The nanobody covered a patch of the tetrapod protein Abitram where strands rich in hydrophobic side chains lay between a helix near the N-terminus and several polar loops. All structures, and the direction of every change in binding, were computed predictions that no measurement confirmed.

Target sequence: MAAAEALGAARYFTRWYKADVKGRPCEDFCVLQHSNRICVITLAEAHPLLQPGKTITSINYQISPNCSRLQNKVSGKSKRGAQFLTELAPLCRIASSDGEEYTIYSFIRGRLIEVNENILSNPALLQEKPSTEGYIAVVLPKFEESKSVTQGLLTPEEYKEVLLKRQNSSSGS

Starting nanobody: QLQLVESGGGLVQAGGSMRLSCAASRNILIKDMGWHRQAPGKQRELVAKIEDGRTEYADSVKGRFTISRDNTKNTVYLQMNSLKVEDTAVYYCAAVDLLTGKAYWGQGTQVTVSS

Here is the predicted structure of the unmutated complex.
């Protein structure tokens, strides 16, 4: 059950969705895009990690031996030193007690501004408040790419259609 | 996780001026920033707030205080002119998290206006 939306913040963000990431059913995520260009990466409501009974056992921002999203350094106006993310850059891997592991990706091309370190010490935040305190990362697209970075992402209305099709297929059985 | 550090307080004579500064540990996820104050025995009250260049002031400080924000330094300022003894208080920097709507507070800086 996804956490309640923060009403005050909703008017400043446009929601975008990506469903079935990497062809993995229901591994959906949400991008909260602010008018100042920042994009906040979160799990979408249907993601397996947000379902009842899931227990997170670890969250790991060490993507490879030589790359940790925790070692990201951002300085100055230009965000010099920030890691650059391609459209499908992995952000972290999250393990659950049922033995499943989920890779969280950035579908937003741009500079990594921040990862949420609070979910390392309190993983429940990710499940309880996925679109607020439980966010994954913040990405800043290049100014000239701000419109294109959401290309191929779903609007809330389109995502609702995806969810309905899943439900109808399940019911049709 | 958001940290706010105030500076610039101290002792000033009535009619004088003082500038407070507040540095935030990050800027990207901040909806607005502002200043509150608490005089001895009174409740904390809003003094000034700034969001996207739009400012709001308490009636008691309008025309005397000016809030401004320097996004390149993640810093908000309060320029206080024509200070009065009743402006004596601990001044707290506040920031509202853009994503959660929660308020974060600094430790406070004492401003004392002597007659």
């Amino acid at each position: 059950m996804a956490a309640a939306e923060a009403l005050g913040a909703a008017r400043y963000f446009t929601r975008w969705y990506k469903a079935d990431v990497k062809g993995r059913p229901c591994e959906d995520f949400c991008v909260l895009q602010h008018s100042n260009r920042i994009c906040v990466i979160t799990l979408a409501e249907a993601h397996p990690l947000l379902q009842p009974g899931k227990t997170i056992t670890s969250i790991n921002y060490q993507i490879s031996p030589n790359c940790s999203r925790l070692q990201n350094k951002v300085s100055g106006k230009s965000k010099r030193g920030a890691q650059f993310l391609t459209e499908l850059a992995p952000l972290c891997r999250i393990a659950s007690s049922d033995g499943e592991e989920y890779t969280i990706y950035s579908f937003i091309r741009g500079r990594l501004i921040e990862v949420n370190e609070n979910i390392l010490s309190n993983p429940a935040l990710l499940q309880e408040k996925p679109s607020t305190e439980g966010y994954i990362a913040v990405v800043l697209p290049k100014f000239e790419e701000s419109k294109s970075v959401t290309q191929g992402l779903l609007t809330p209305e389109e995502y609702k259609e995806v969810l309905l099709k899943r439900q109808n297929s399940s019911s049709g059985s | 996780q958001l940290q706010l550090v105030e500076s610039g307080g101290g002792l000033v004579q009535a009619g004088g001026s003082m500038r407070l500064s507040c540095a935030a540990s990050r800027n990207i996820l901040i909806k607005d920033m502002g200043w509150h104050r608490q005089a001895p025995g009174k409740q904390r009250e809003l003094v000034a707030k700034i969001e996207d260049g739009r400012t709001e002031y308490a009636d008691s400080v309008k025309g005397r205080f000016t809030i401004s924000r320097d996004n390149t330094k993640n810093t908000v300022y309060l320029q206080m002119n024509s200070l009065k003894v009743e402006d004596t208080a601990v001044y707290y920097c506040a920031a509202v998290d853009l994503l959660t709507g929660k308020a974060y507070w600094g430790q406070g800086t004492q401003v004392t206006v002597s007659s």

Numbering ran sequentially along each chain, without an antibody scheme. At the start, the binder's CDR1 rested on target Y12, I38 and V138 and formed a salt bridge to E114. Its CDR3 lay against target Y12, F13, H34, T132, E133 and Y135.

## Trial 1: L29W and V96L

Binder L29 in CDR1 had touched target I38 and V138, while V96 in CDR3 had no lasting contact. With L29W and V96L, the design was a better predicted binder and became the parent sequence. The pose shifted, W29 spread across target I38, K79, I113 and L140, and L96 found no partner. Binder I30 also reached target I38, and binder D52 hydrogen-bonded to S35. The broad indole plausibly helped, though the two mutations were not separated here.

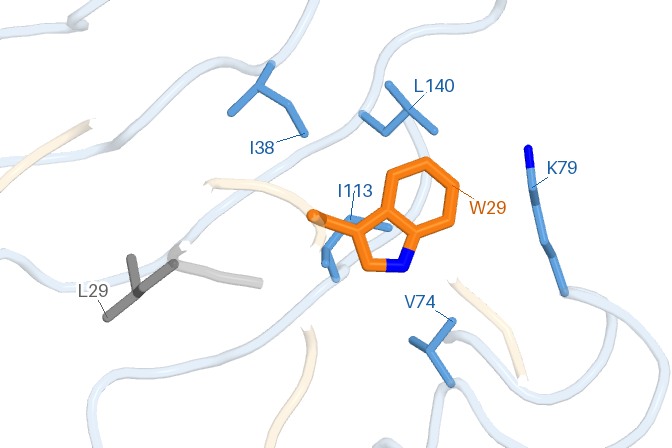
L29W near target I38, K79, I113 and L140, with the old binder laid onto the new pose, the old side chain gray, the new one orange and target residues blue. Throughout, dashed lines are the polar contacts of just the one model drawn; the text counts only contacts that most of the models share.

## Trial 2: D32A

D32A removed a CDR1 carboxylate that had no persistent contact with the target. The result was a large predicted loss, and the parent sequence was kept. The variant could not be placed reliably, and the contacts did not explain why.

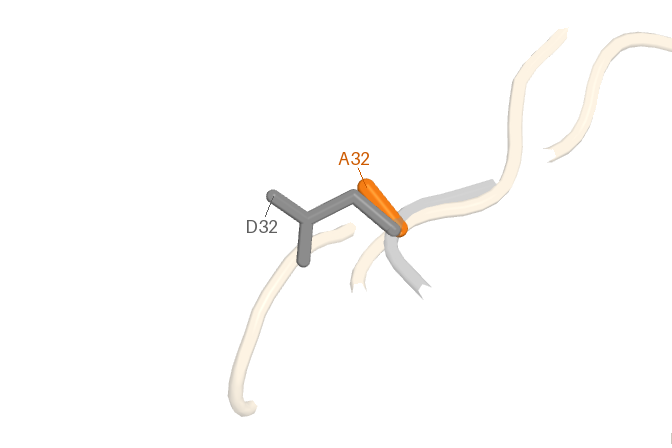
D32A laid onto the earlier pose, with no target residue close enough to draw.

## Trial 3: W29Y

W29Y changed the binder ring lying against target I38, K79, I113 and L140. The variant was expected to be a much weaker binder and was dropped. No dependable pose emerged. Tyrosine is smaller and ends in a hydroxyl, so it may have covered this largely nonpolar patch less well.

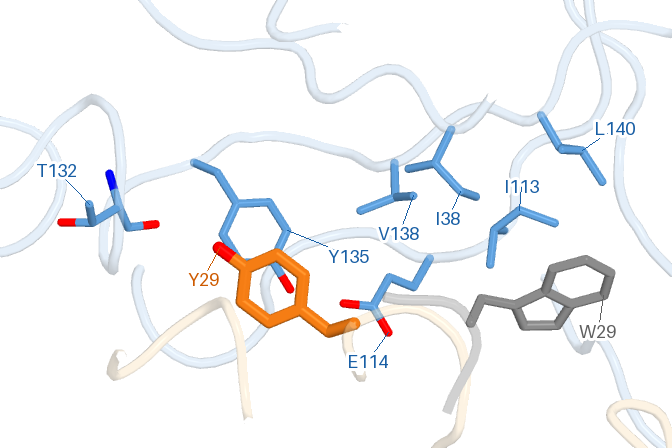
W29Y laid onto the earlier pose, near target I38, I113, V138 and L140.

## Trial 4: W29L and L98M

W29L restored the original leucine in place of that same ring, and L98M altered a CDR3 residue touching target Y12, F13 and H34. Together they were predicted to destabilize the complex severely, and neither was retained. The binding mode became uncertain. Lost aromatic surface, the more flexible methionine or both could have been responsible.

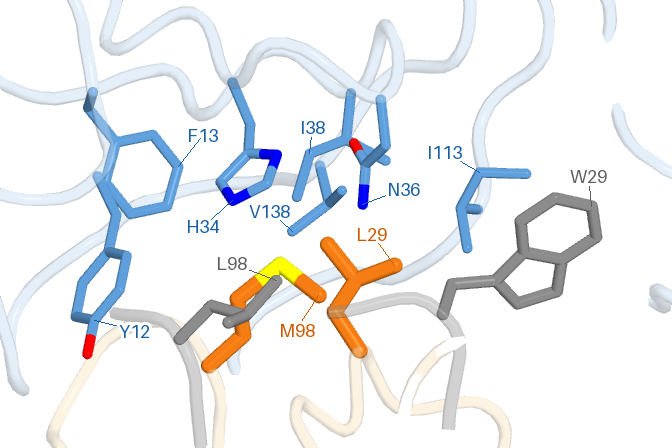
W29L and L98M with target Y12, F13, H34, I38 and I113.

## Trial 5: N27D

Binder N27 in CDR1 had only grazed target I113 and E114. N27D gave a far poorer predicted binder, so the parent sequence stood. There was no trustworthy pose to inspect, but repulsion between the new carboxylate and target E114 was a reasonable guess.

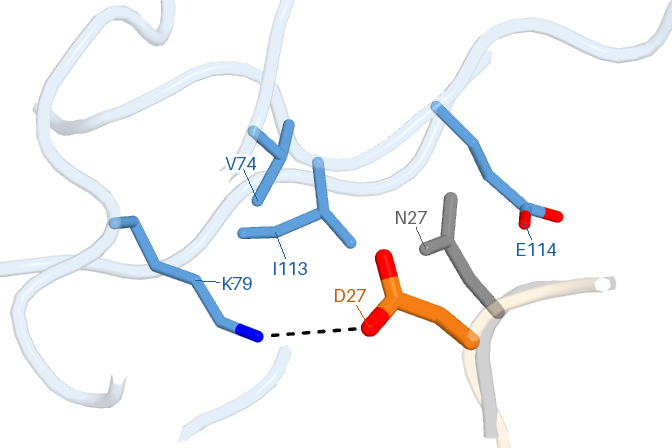
N27D with target V74, K79, I113 and E114.

## Trial 6: I30L and D32A

I30L reshaped a CDR1 side chain resting on target I38, and D32A again removed the aspartate that lacked a target partner. The pair brought a predicted gain and was carried forward. In a shifted pose, L30 met target F13, I38, V40 and V138, while A32 made no regular contact. Binder D52 settled against target S35, and binder L98 left Y12.

Since D32A alone had fared badly on the same parent sequence, I30L appeared to make the difference. Leucine branches farther from the backbone than isoleucine, which may have fitted the strand surface better.

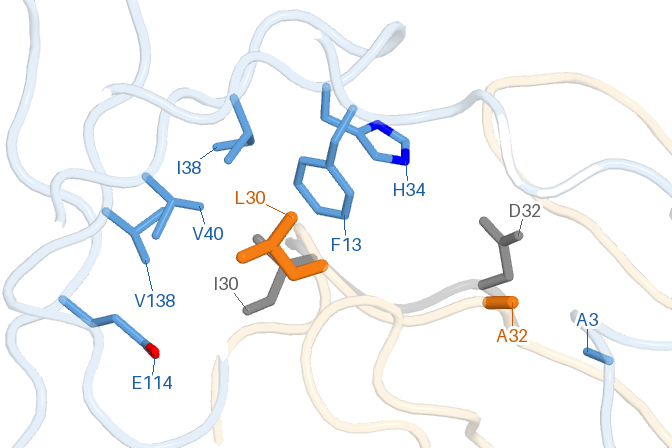
I30L and D32A with target F13, H34, I38, V40 and V138.

## Trial 7: D97N

D97N neutralized a CDR3 residue with no sustained target contact. It was predicted to stabilize the complex greatly and joined the parent sequence. N97 made no steady contact either. Elsewhere, binder W29 gained target N36, binder L99 gained V40 and binder R54 hydrogen-bonded to S35, while binder L30 lost F13 and V138. The effect was probably indirect, through charge or loop conformation, and the contacts did not settle which.

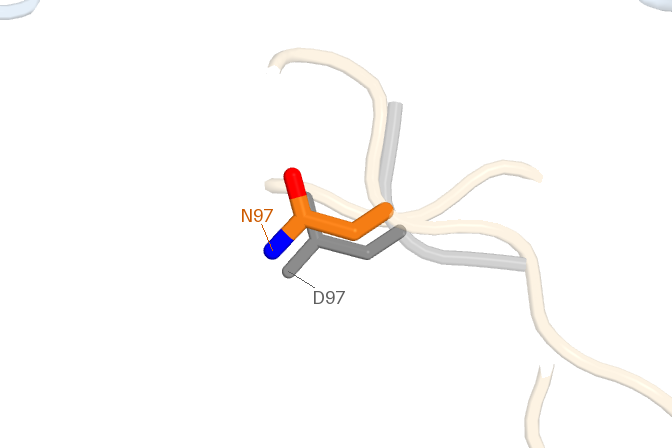
D97N, with no target residue near enough to show.

## Trial 8: E51I and R54S

E51I and R54S replaced two charged CDR2 residues that both leaned on target Y12. E51 had also packed against and hydrogen-bonded to target H34, and R54 had bonded to S35. The variant was expected to be a weaker binder and was set aside. Neither new residue held the target, the pose moved, and binder L96 lost a contact with target L7. The missing hydrogen bonds likely mattered, although each mutation's share was unknown.

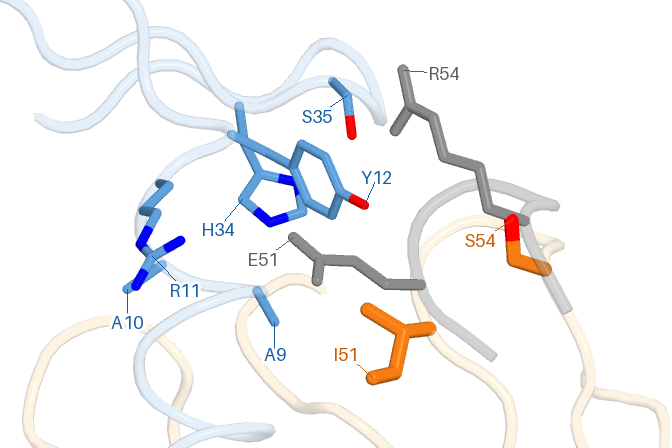
E51I and R54S with target R11, Y12, H34 and S35.

## Trial 9: L98Q

L98Q put an amide where the binder's leucine had touched target F13 and H34. A predicted loss followed, and leucine stayed. Q98 lay against target Y12 and hydrogen-bonded to H34 in an altered pose. Binder L30 gained target F13, H34 and V40, but binder E51 lost its bond to H34, and D52 its packing against S35 and N36. The new contacts apparently did not make up for the disturbance to CDR2.

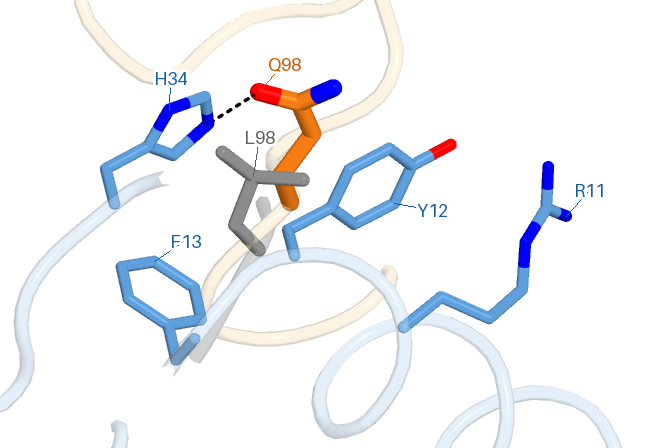
L98Q with target R11, Y12, F13 and H34.

## Trial 10: D52H

Binder D52 in CDR2 had sat against target S35 and N36, with a hydrogen bond to S35. D52H made a poorer predicted binder and was not kept. Histidine still touched both residues, but neither it nor binder R54 bonded to S35. The compact carboxylate seemed better suited to this polar loop.

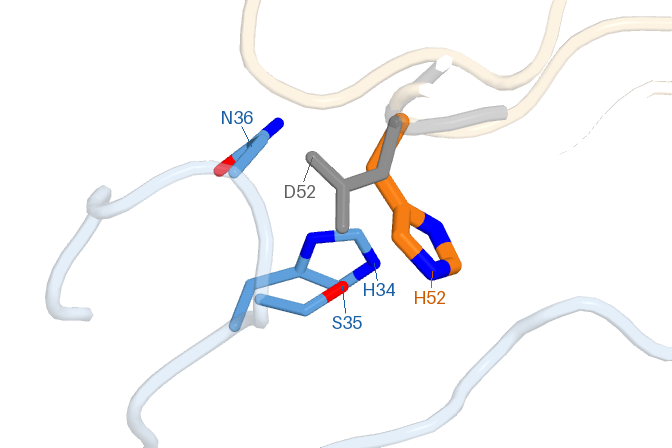
D52H with target H34, S35 and N36.

## Trial 11: W29L

W29L, this time alone, removed the binder indole covering target N36, I38, I113 and L140. The mutation was predicted to destabilize the complex, so tryptophan remained. Leucine preserved the backbone hydrogen bond to N36 but packed only against I113. This suggested that tryptophan's value lay in the breadth of surface it covered.

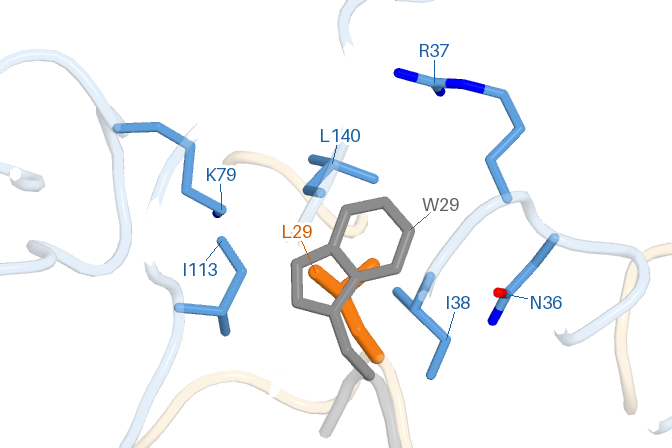
W29L with target N36, I38, I113 and L140.

## Trial 12: L30I

L30I reverted the binder leucine that now touched target I38 and Y135. The predicted loss was large, and the parent sequence was unchanged. I30 had no stable contact, and the binder moved. Its W29 no longer packed against target N36, E51 lost its bond to H34, and R54 left Y12. Branching next to the backbone may have displaced CDR1 and, with it, CDR2.

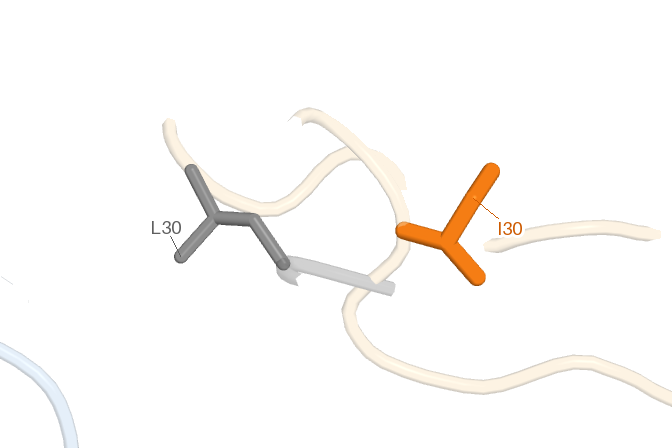
L30I with the old binder laid onto the new pose and no target residue close enough to draw.

## Trial 13: W29S and L30I

W29S and L30I changed neighboring binder residues that together covered target N36, I38, I113, Y135 and L140. This design was expected to be a far weaker binder and was discarded. It had no convincing placement. L30I alone had already been very costly, so the added effect of serine could not be judged.

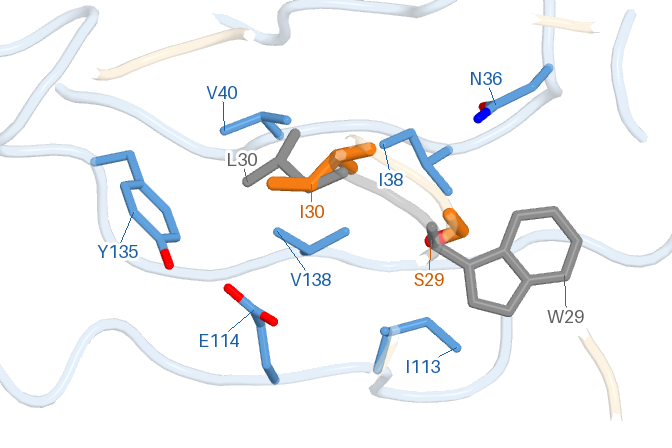
W29S and L30I laid onto the earlier pose, near target N36, I38, I113 and Y135.

## Trial 14: L30R and K49N

L30R put a charge where leucine had met target I38 and Y135, and K49N shortened a CDR2 lysine hydrogen-bonded to the backbone of target L7. The pair gave a much poorer predicted binder and was rejected. No reliable pose was found. Arginine would be costly to bury against a hydrophobic surface, though losing the lysine may also have contributed.

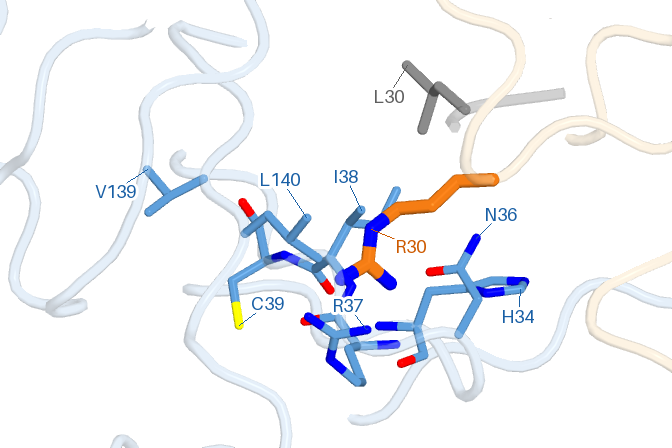
L30R laid onto the earlier pose, near target H34, R37, I38 and L140.

## Trial 15: W29S and K102I

W29S stripped away the binder ring on target N36, I38, I113 and L140, while K102I replaced a CDR3 lysine with no regular contact. They were predicted to destabilize the complex strongly and were not carried forward. The binder's position was left unresolved. Loss of the indole fitted the earlier results at position 29, but K102I was never tested alone.

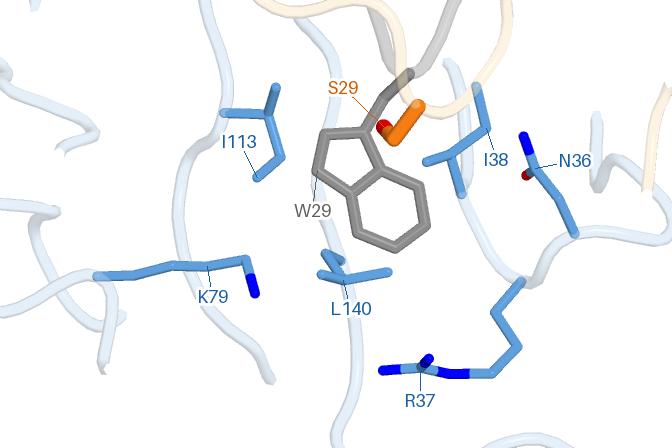
W29S laid onto the earlier pose, near target N36, I38, I113 and L140.

## Trial 16: L96F

L96F enlarged a CDR3 residue that had touched target L7. The variant was expected to be a stronger binder and became the parent sequence. F96 had no consistent target contact, so the interface offered no explanation. The ring may have supported the binder's own loops.

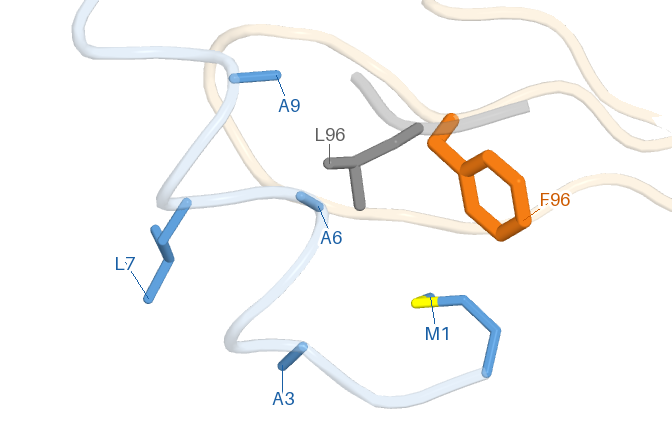
L96F with target M1, A3, A6, L7 and A9.

## Trial 17: N27K and T100K

Binder N27 by now rested on target I113 and hydrogen-bonded to E114, and binder T100 lay against T132 and E133. N27K with T100K produced a steep predicted loss, and both were dropped. The complex could not be modelled with confidence. Although each position had an acidic target neighbor, a long lysine may have fitted poorly at one or both.

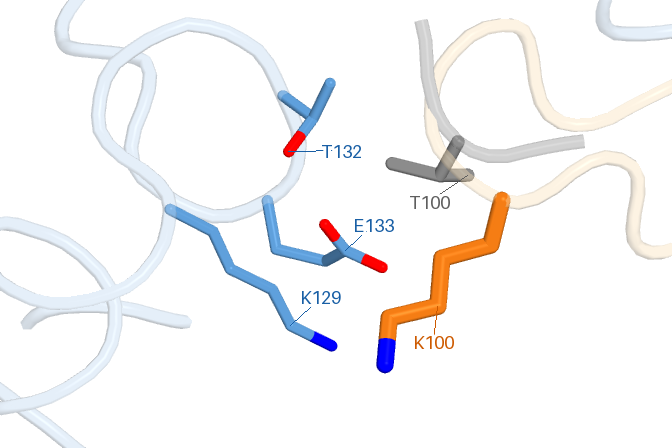
T100K laid onto the earlier pose, near target K129, T132 and E133.

## Trial 18: R54Y

R54Y replaced the CDR2 arginine that leaned on target Y12 and hydrogen-bonded to S35. It was a poorer predicted binder, and arginine was retained. Y54 kept neither contact. As with serine earlier, the replacement probably lacked arginine's flexible reach to both partners.

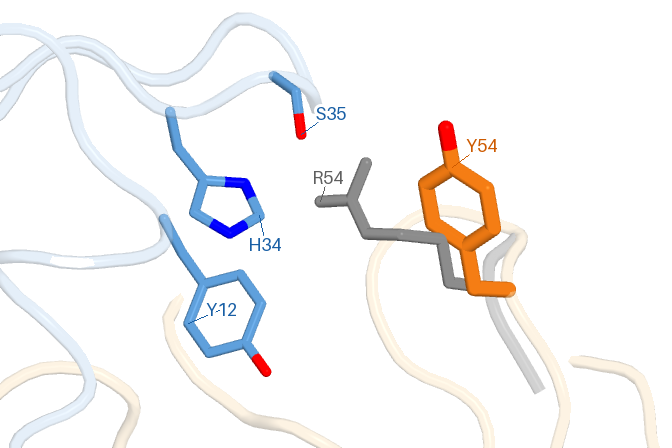
R54Y with target Y12, H34 and S35.

## The final design and the target's preferences

The best design came from trial 16 and carried L29W, I30L, D32A, V96F and D97N relative to the start. It was a far better predicted binder than the starting nanobody, with a confidently modelled interface.

Final sequence: QLQLVESGGGLVQAGGSMRLSCAASRNIWLKAMGWHRQAPGKQRELVAKIEDGRTEYADSVKGRFTISRDNTKNTVYLQMNSLKVEDTAVYYCAAFNLLTGKAYWGQGTQVTVSS

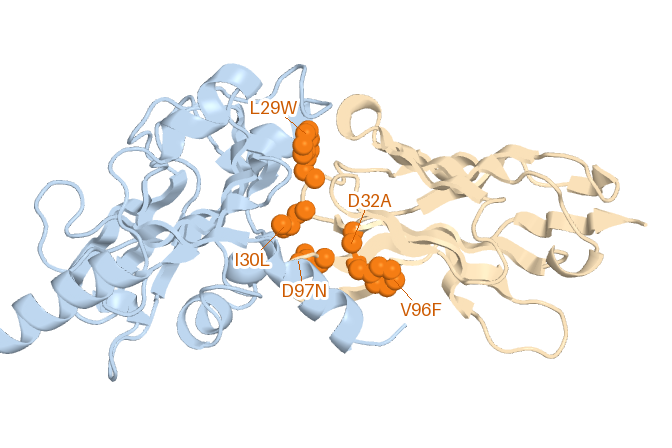
The whole final complex, with the target pale blue, the binder pale orange and side chains that differ from the start as orange spheres.

The predictions favored closely fitted hydrophobic side chains in CDR1: a broad tryptophan at binder position 29 over target N36, I38, I113 and L140, and leucine at 30 against I38 and Y135. In CDR3, binder L98 and L99 shared target F13 and reached H34 and Y135 respectively, while T100 lay on T132 and E133.

Around these, the predictions favored hydrogen-bonding side chains, pairing binder N27 with target E114, E51 with H34, D52 with S35 and N36, and R54 with S35. Phenylalanine at 96 and neutral asparagine at 97 were also preferred despite lacking steady target contacts.

The predictions argued against smaller residues at binder position 29, isoleucine at 30, aspartate at 27, histidine at 52, tyrosine at 54 and glutamine at 98. New positive charges at 27, 30 and 100 fared badly, though they were tried only in double mutants, and alanine at 32 was accepted only alongside leucine at 30.